# Reworking a Nanobody Against a YchJ-like Domain

The target was a YchJ-like middle NTF2-like domain-containing protein from *Fusobacterium*; the chain used here may be one domain of it.

Target sequence: MSNPKTALELMKARYEAYTKGNIEFIKNTHDPKTAKGIDWKEAEEWSKNSKWLGLEIVETIAGTQFDKEGIVEFKARYVDLISGEEVVHHERSYFVKKGRHWYYKGWLPIK

The binder was a nanobody, a single antibody domain that usually meets its target through three loops, CDR1, CDR2 and CDR3.

Starting design: DVQLVESGGGLVQPGGSLRLSCAASESLSRRYIIAWYRQGPGEQRELVAVINFIGNIYYADSVKGRFTISRDNAKNMVYLLMSNLRPEDTAVYYCNRDKSGPWGQGTQVTVSS

In silico complex, binder last:
């Protein structure tokens, strides 16, 4: 599996990982400093108990192969298989590059 | 719809600490995003902190480093621990599901010497 070279490439890879239940990839690409508060069991249940319907990229800011930071705003649509509700997960995600690897660091307000 | 009830407000001196509680009527593990807002006298309601169902957190710049949001899904609770309080933190504090639904009565926090 090739190393994502941009924040957008990483964001898309993480979406794909969620669609396949690959929480190990999610963990390995999360900045360790912000990962401490994450409930990984709940993240896995979200991944596996959702019927993922697609990903829409709303905006990218920086995050090129020559940048050290990037922002990707997206909407991920899914059906919550427990409730039957269709949900739009709308997030403005912040990414950082450390060495040759991009990491998800957290989220920012939508505006 | 999830019903949310705020509690834990009070009068505190500058530099003090206070923990607000947000009690939910149903399990927060149902993937709700819960946020704290505040509204000072004559001001518009402003976002303070957000926590999603897996634990991703956002803080407004004005409270970063002083406030801590957390959730306890077993108790259907979201908390806002406020430290090093300042007079400008004086407000009615509300918890809400991502601006959805009706607002509760809130809980008053007053920081005064």
């Amino acid at each position: 599996m090739s190393n994502p070279k941009t924040a957008l490439e990483l964001m898309k890879a993480r979406y794909e990982a969620y669609t396949k239940g690959n929480i190990e990839f999610i963990k390995n690409t999360h900045d360790p400093k912000t990962a401490k508060g994450i409930d990984w069991k709940e993240a896995e249940e979200w991944s596996k108990n959702s019927k993922w319907l697609g990903l829409e990229i709303v905006e990218t800011i920086a995050g090129t192969q020559f940048d050290k930071e990037g922002i990707v705003e997206f909407k991920a649509r899914y059906v919550d298989l427990i409730s039957g509700e269709e949900v739009v997960h709308h997030e403005r995600s912040y990414f950082v590059k450390k060495g040759r690897h991009w990491y998800y660091k957290g989220w920012l307000p939508i505006k | 719809d999830v019903q949310l009830v705020e509690s834990g407000g009070g009068l505190v001196q500058p530099g003090g600490s206070l923990r607000l509680s947000c009690a939910a009527s149903e399990s927060l593990s149902r993937r709700y995003i819960i946020a704290w807002y505040r509204q000072g006298p004559g001001e518009q309601r402003e976002l303070v902190a957000v926590i999603n169902f897996i634990g991703n957190i956002y803080y407004a710049d004005s409270v970063k480093g002083r406030f801590t949001i957390s959730r306890d899904n077993a108790k259907n609770m979201v908390y806002l621990l406020m430290s090093n309080l300042r007079p400008e933190d004086t407000a009615v504090y509300y918890c809400n599901r991502d601006k959805s639904g009706p607002w509760g009565q809130g809980t008053q926090v007053t920081v005064s010497s």

Residues are numbered sequentially along each chain shown, not by an antibody scheme. The structures were modelled, and every verdict on binding came from a computed score of the interface, not from an experiment. The starting design had no reliable predicted placement on the target, so its contacts could not be described. It served as the first working design.

## R30G and Y58L

Consider R30G in CDR1 together with Y58L in CDR2. Relative to the working design, the predicted affinity of this variant for the target was lowered.

The swaps removed a long, positively charged side chain at position 30 and replaced an aromatic one at 58 with a smaller, aliphatic one. Neither the old residues nor the new ones had a dependable modelled position, so contacts could not explain the result. The starting design remained the working design.

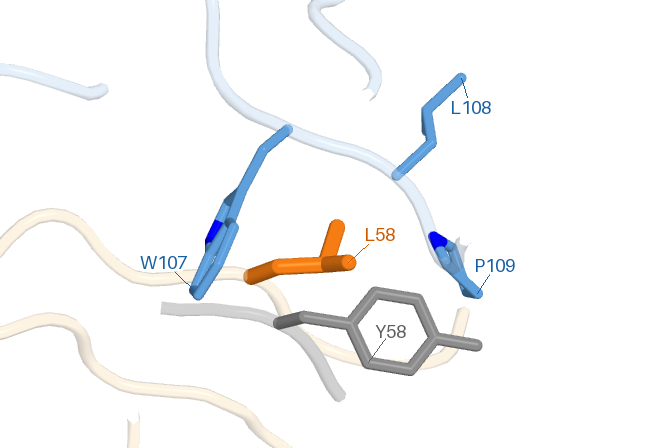
Y58L with target residues Trp107, Leu108 and Pro109; the old side chain is gray, the new one orange and the target's residues blue. Dashes in these pictures mark polar contacts in a single prediction; the text follows the consensus of the predictions, so the two can differ.

## Y58L and D98Y

With Y58L in CDR2 and D98Y in CDR3, the binder was predicted to bind more tightly than the working design.

The binder now had a usable modelled placement. Its Leu58 packed against the target's Trp107, on a strand, and against Leu108 and Pro109 in the loop that follows. Its Tyr98 also packed against Trp107. A nonpolar leucine plausibly suits that largely nonpolar patch, but the swaps came together, and the earlier contacts were unknown, so neither can be given the credit. Both were carried forward.

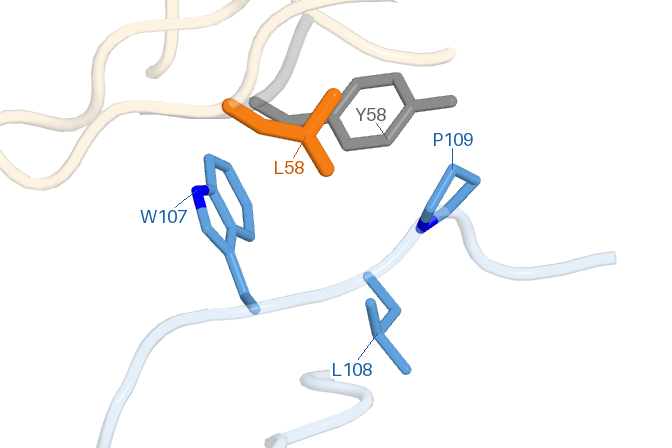
Y58L with target residues Trp107, Leu108 and Pro109.

## R30G, F53Q and N56D

The next variant combined R30G in CDR1 with F53Q and N56D in CDR2. It was predicted to bind the target more tightly than the working design.

Arg30 had formed a salt bridge with the target's Glu85; Gly30 gave that up and made only slight contact with Glu42, Glu45 and Trp46 on a helix. Phe53 had packed on Trp46. Gln53 kept that packing and added hydrogen bonds to Tyr78 and His89, a gain that plausibly reflects its polar side chain. At position 56, packing on Ile38 survived, but the hydrogen bond to Tyr104 was lost.

Nearby, the binder's Ser29 gained a hydrogen bond to Glu45. Arg31 began packing on Ile82, while losing its packing on Trp46 and its hydrogen bond to the backbone of Glu45. Leu58 no longer packed on Leu108, and the binder's Asp1 came close to Glu85, an unfavorable pairing of like charges. The separate effects of the three swaps cannot be untangled. All three were carried forward.

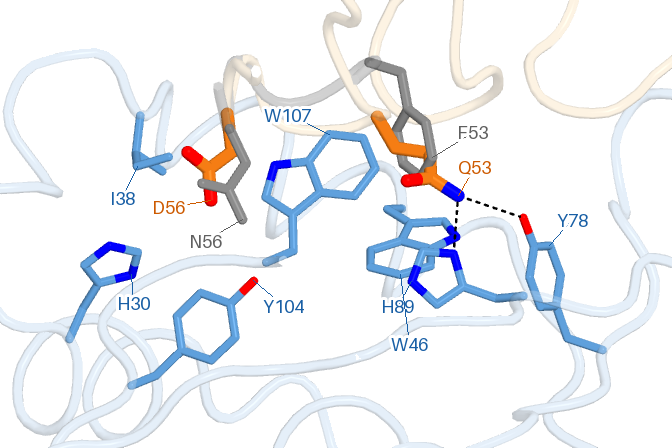
N56D and F53Q with target residues His30, Ile38, Trp46, Tyr78, His89, Tyr104 and Trp107.

## N52I

Consider N52I, a single swap in CDR2. Relative to the working design, the predicted affinity was lowered by a large margin.

Asn52 had packed on the target's Trp107. Ile52 replaced a polar side chain with a branched, nonpolar one, and the variant had no reliable modelled placement. Packing on a tryptophan might seem to invite a nonpolar residue, and the contacts do not show why this one fared so badly. Asn52 was kept.

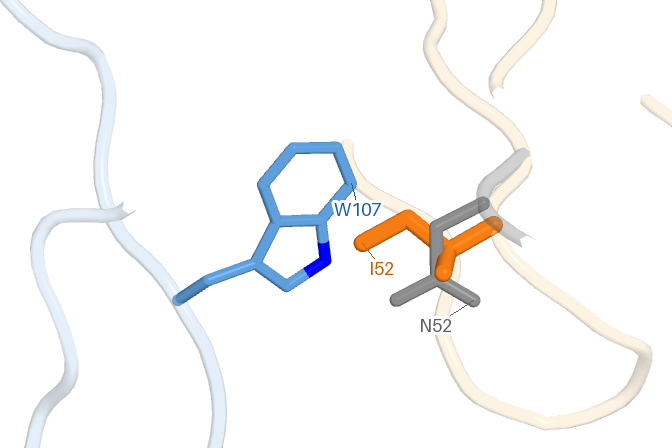
N52I, laid onto the earlier design's pose, with target residue Trp107.

## Q53Y

With Q53Y in CDR2, the binder was predicted to bind far less tightly than the working design.

Tyr53 looked respectable on its own: it packed on the target's Trp46 and His89 and kept the hydrogen bond to Tyr78, though not the one to His89. Around it, Gly30 gained a backbone hydrogen bond to Glu42, and Asp56 gained a hydrogen bond to Tyr104. Against these, Ser29 lost its hydrogen bond to Glu45, and the framework residue Arg71 lost a salt bridge with Glu42. The larger aromatic side chain may have fitted less well here than glutamine, but that is an inference. Gln53 was kept.

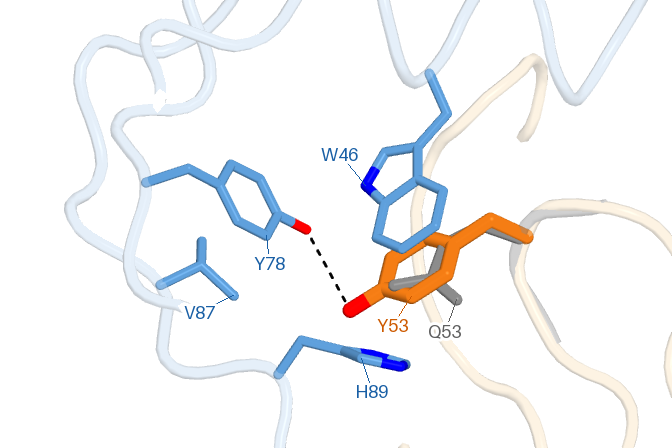
Q53Y with target residues Trp46, Tyr78, Val87 and His89.

## G30P and I33F

The next variant paired G30P with I33F, both in CDR1. It was predicted to bind the target far less tightly than the working design.

Before the swaps, Gly30 lay lightly against the target's Glu42, Glu45 and Trp46, and Ile33 made similarly slight contact with His89 and Trp107. Afterward, neither new residue could be placed with confidence. Both swaps added bulk, which may have been hard to accommodate, but the pair does not reveal which mattered more. Neither was carried forward.

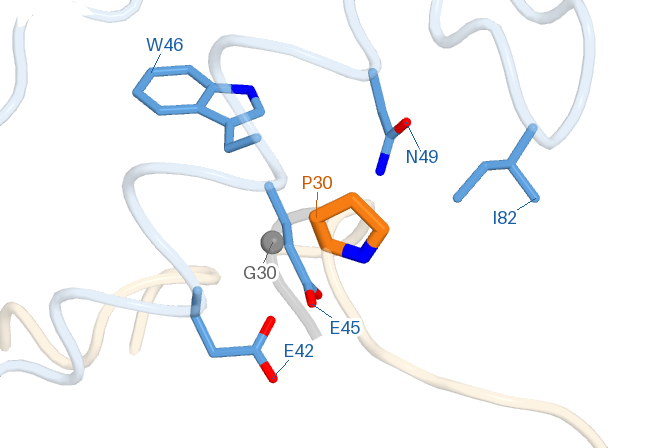
G30P with target residues Glu42, Glu45, Trp46, Asn49 and Ile82.

## S29N and R31F

Consider S29N and R31F, also in CDR1. Relative to the working design, the predicted affinity was lowered by a large margin.

Ser29 had hydrogen-bonded to the target's Glu45. Arg31 had formed a salt bridge with Asp80, on a strand, while packing on Ile82. The variant lacked a trustworthy modelled placement, so no replacement contacts could be read. Phenylalanine carries no charge and could not have restored the salt bridge, a likely part of the loss. The two swaps were not separated, and the working design kept Ser29 and Arg31.

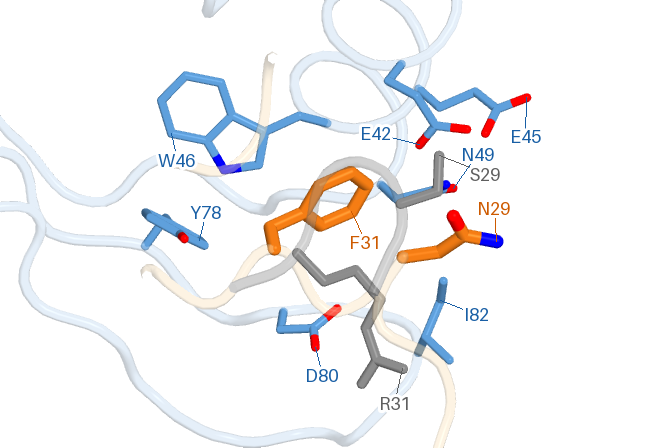
R31F and S29N with target residues Glu42, Glu45, Trp46, Asn49, Tyr78, Asp80 and Ile82.

## G30I

With G30I alone in CDR1, the binder was predicted to bind far less tightly than the working design.

Gly30 had offered only light contact with the target's Glu42, Glu45 and Trp46, so little seemed at stake. Yet Ile30 left the binder without a confident placement. The likeliest reading is that a bulky side chain was poorly tolerated where glycine has none. Gly30 stayed.

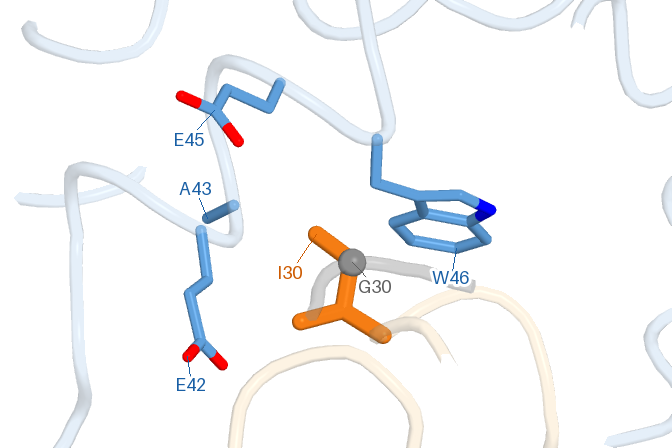
G30I with target residues Glu42, Ala43, Glu45 and Trp46.

## V50M and Y98W

The next variant joined V50M in CDR2 to Y98W in CDR3. It was predicted to bind the target about as tightly as the working design.

Val50 and Met50 both packed on the target's Trp107, one nonpolar side chain standing in for another. Tyr98 had packed there too, but Trp98 held no steady contact with the target. Elsewhere, Ile33 gained packing on Trp107 and Leu58 on Leu108, which may have offset that loss. With no predicted advantage, neither swap was carried forward.

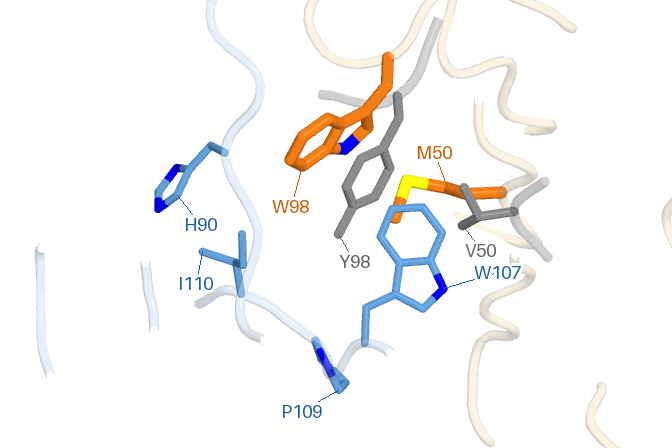
Y98W and V50M with target residues His90, Trp107, Pro109 and Ile110.

## I57T

Consider I57T, a single swap in CDR2. Relative to the working design, the predicted affinity was raised.

Ile57 had made only slight contact with the target's Trp107. Thr57 formed a hydrogen bond to Trp107 through its backbone, so the new side chain was not itself making the bond; its smaller size may have helped the loop settle. Gly30 also gained a backbone hydrogen bond to Glu42, and the like-charge approach of Asp1 to Glu85 disappeared. In exchange, Ser29 lost its hydrogen bond to Glu45, and Arg71 its salt bridge with Glu42. Thr57 was carried forward.

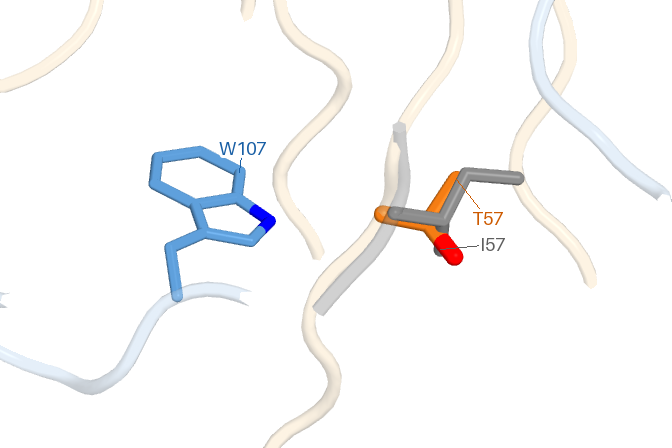
I57T with target residue Trp107.

## I33V and D56N

With I33V in CDR1 and D56N in CDR2, the binder was predicted to bind more tightly than the working design.

Ile33 had only grazed the target's His89 and Trp107, whereas the slightly smaller Val33 packed on Trp107. Asp56 had packed on Ile38 and Trp107; Asn56 kept both contacts and added a hydrogen bond to Tyr104. The neutral amide may suit this mixed surface better than a negative charge, though the two swaps were not tested apart. Both were carried forward, returning position 56 to its starting residue.

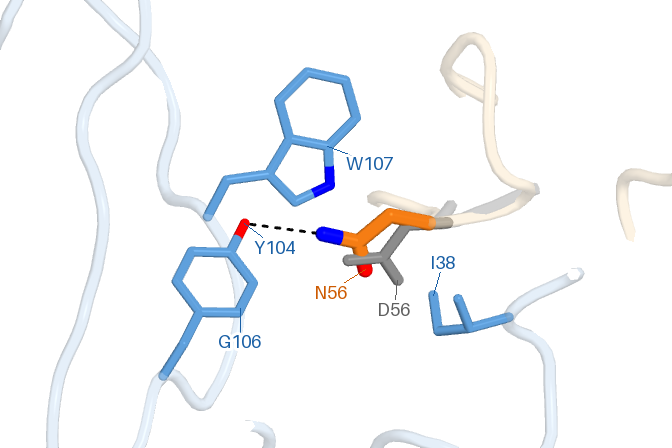
D56N with target residues Ile38, Tyr104, Gly106 and Trp107.

## S29N and N52V

The next variant combined S29N in CDR1 with N52V in CDR2. It was predicted to bind the target far less tightly than the working design.

By this stage Ser29 hydrogen-bonded to the target's Glu42, while Asn52 still packed on Trp107. Neither replacement had a dependable modelled position. Valine, like the isoleucine tried earlier at 52, is branched and nonpolar, so the position may favor a polar residue, but the contacts do not prove it, and S29N may have contributed. Ser29 and Asn52 were kept.

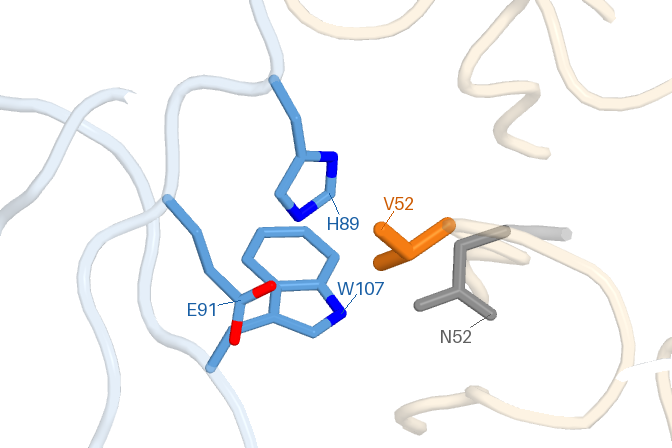
N52V with target residues His89, Glu91 and Trp107.

## Q53D and L58R

Consider Q53D and L58R, both in CDR2. Relative to the working design, the predicted affinity was lowered by a large margin.

Gln53 had packed on the target's Trp46 and hydrogen-bonded to Tyr78. Leu58 had packed on Trp107, Leu108 and Pro109. Both swaps introduced charge, and the variant had no reliable placement. A charged arginine was probably a poor match for the nonpolar patch beneath position 58, but the share owed to each swap is unknown. Neither was carried forward.

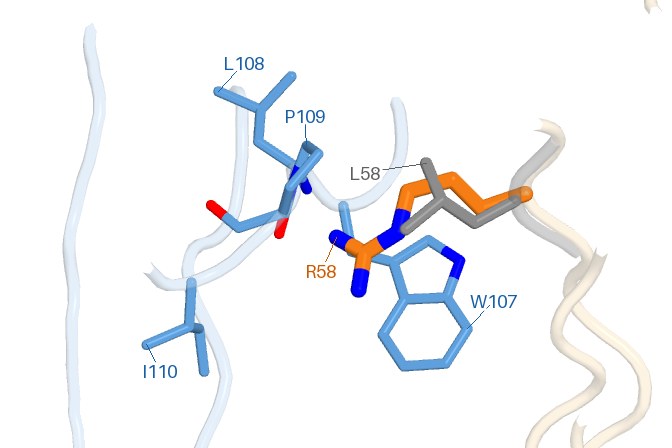
L58R, laid onto the earlier design's pose, with target residues Trp107, Leu108, Pro109 and Ile110.

## G30R

With G30R in CDR1, the binder was predicted to bind far less tightly than the working design.

The contacts alone would have suggested otherwise. Arg30 kept the backbone hydrogen bond to the target's Glu42, packed on Glu45, Trp46, Asn49 and Ile82, and formed a salt bridge with Asp80. Arg31 gained a salt bridge with Glu85 but lost its packing on Ile82, and Ile54 gained packing on Trp46. Nothing in this list accounts for so large a predicted loss; a longer list of contacts is not necessarily a better interface. Gly30 was kept.

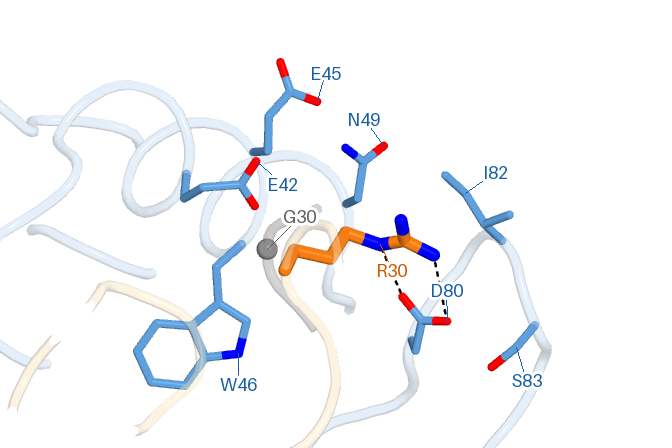
G30R with target residues Glu42, Glu45, Trp46, Asn49, Asp80, Ile82 and Ser83.

## N56L

The next variant carried N56L alone, in CDR2. It was predicted to bind the target less tightly than the working design.

Asn56 had packed on the target's Ile38 and Trp107 and hydrogen-bonded to Tyr104. Leu56 packed on the target's His30, Ile38 and Tyr104, but its nonpolar side chain could not replace the hydrogen bond, a plausible cause of the loss. Ser29 gained a hydrogen bond to Glu45, Gln53 one to His89, and Arg71 a salt bridge with Glu42, while Gly30 lost its backbone bond to Glu42. Asn56 was kept.

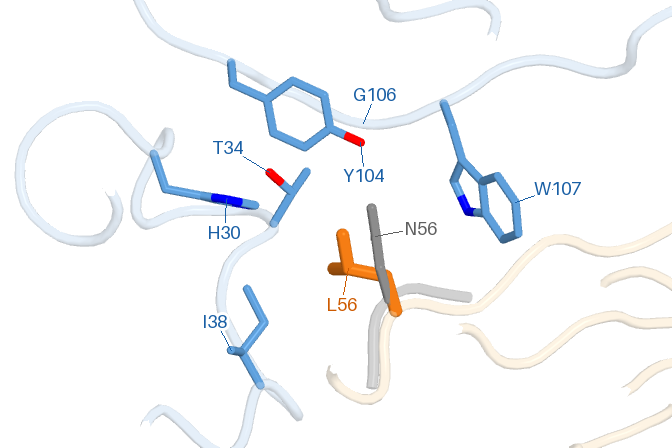
N56L with target residues His30, Thr34, Ile38, Tyr104, Gly106 and Trp107.

## S29R and R31S

Consider S29R and R31S, neighboring swaps in CDR1. Relative to the working design, the predicted affinity was lowered by a large margin.

Arg29 exchanged serine's hydrogen bond to the target's Glu42 for a salt bridge. Ser31 replaced arginine's salt bridge to Asp80 with a hydrogen bond, and its packing on Ile82 with packing on Val87. Gly30 lost its backbone bond to Glu42. Moving the positive charge from 31 to 29 was evidently no equal trade, perhaps because the short, neutral serine anchored less firmly at Asp80. Neither swap was carried forward.

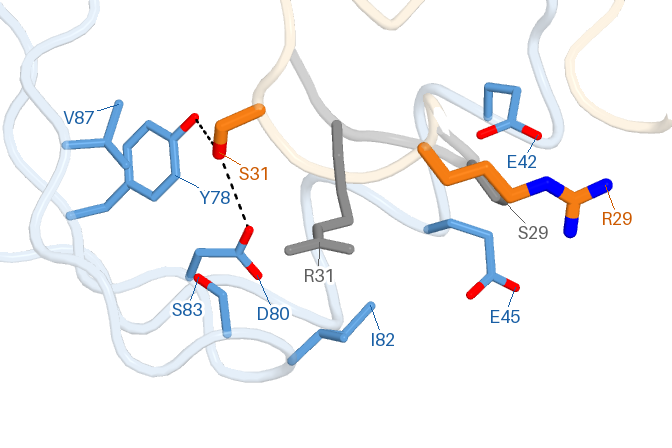
R31S and S29R with target residues Glu42, Glu45, Tyr78, Asp80, Ile82, Ser83 and Val87.

## The Final Design

The best design overall was therefore the one set by I33V and D56N. It differed from the start by R30G, I33V, F53Q, I57T, Y58L and D98Y, was predicted to bind far more tightly, and had a confidently modelled interface.

Final design: DVQLVESGGGLVQPGGSLRLSCAASESLSGRYVIAWYRQGPGEQRELVAVINQIGNTLYADSVKGRFTISRDNAKNMVYLLMSNLRPEDTAVYYCNRYKSGPWGQGTQVTVSS

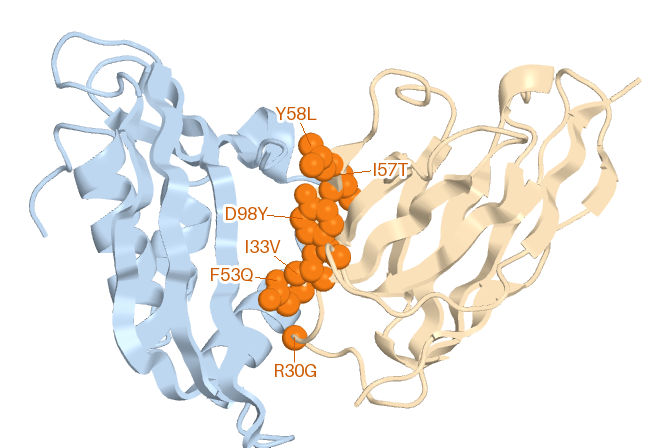
The whole final complex, with the target pale blue, the binder pale orange and the side chains that differ from the start shown as orange spheres.

## What This Target Wants from a Binder

The predictions favor a CDR2 centered on the target's Trp107. Leucine at 58 suits the nonpolar surface of Trp107, Leu108 and Pro109; arginine there fared badly, though alongside Q53D. Threonine at 57 was favored over isoleucine in a clean, single-swap comparison. Asparagine at 52 should be left alone: isoleucine failed by itself, and valine failed in a pair.

At 53, glutamine joins packing on Trp46 to a hydrogen bond with Tyr78. Tyrosine was clearly disfavored there, and aspartate was too, in a pair. At 56, asparagine serves both Ile38 and Tyr104 and was favored over leucine; its advantage over aspartate is less certain, because those swaps always had company.

In CDR1, the predictions favor glycine at 30. Isoleucine and arginine each brought a large predicted loss alone, as did proline in a pair. Arginine at 31 offers a positive charge to Asp80, and serine at 29 a small polar group to Glu42, but these two positions were never tested separately from other swaps. Valine at 33 packs on Trp107; phenylalanine fared badly there, though only with G30P. Positions 50 and 98 looked more forgiving, since methionine and tryptophan together changed little.

Some contacts were modelled but never tested by a swap: Ile54 against Ile38 and Ala43, with a backbone hydrogen bond to Asp39; framework Asn73 with Glu42; and Arg97 in a salt bridge with Glu85. They are sensible to preserve. Above all, the predictions warn against adding bulk at 30, placing charge over the nonpolar patch at 58, or judging a swap by its number of contacts alone.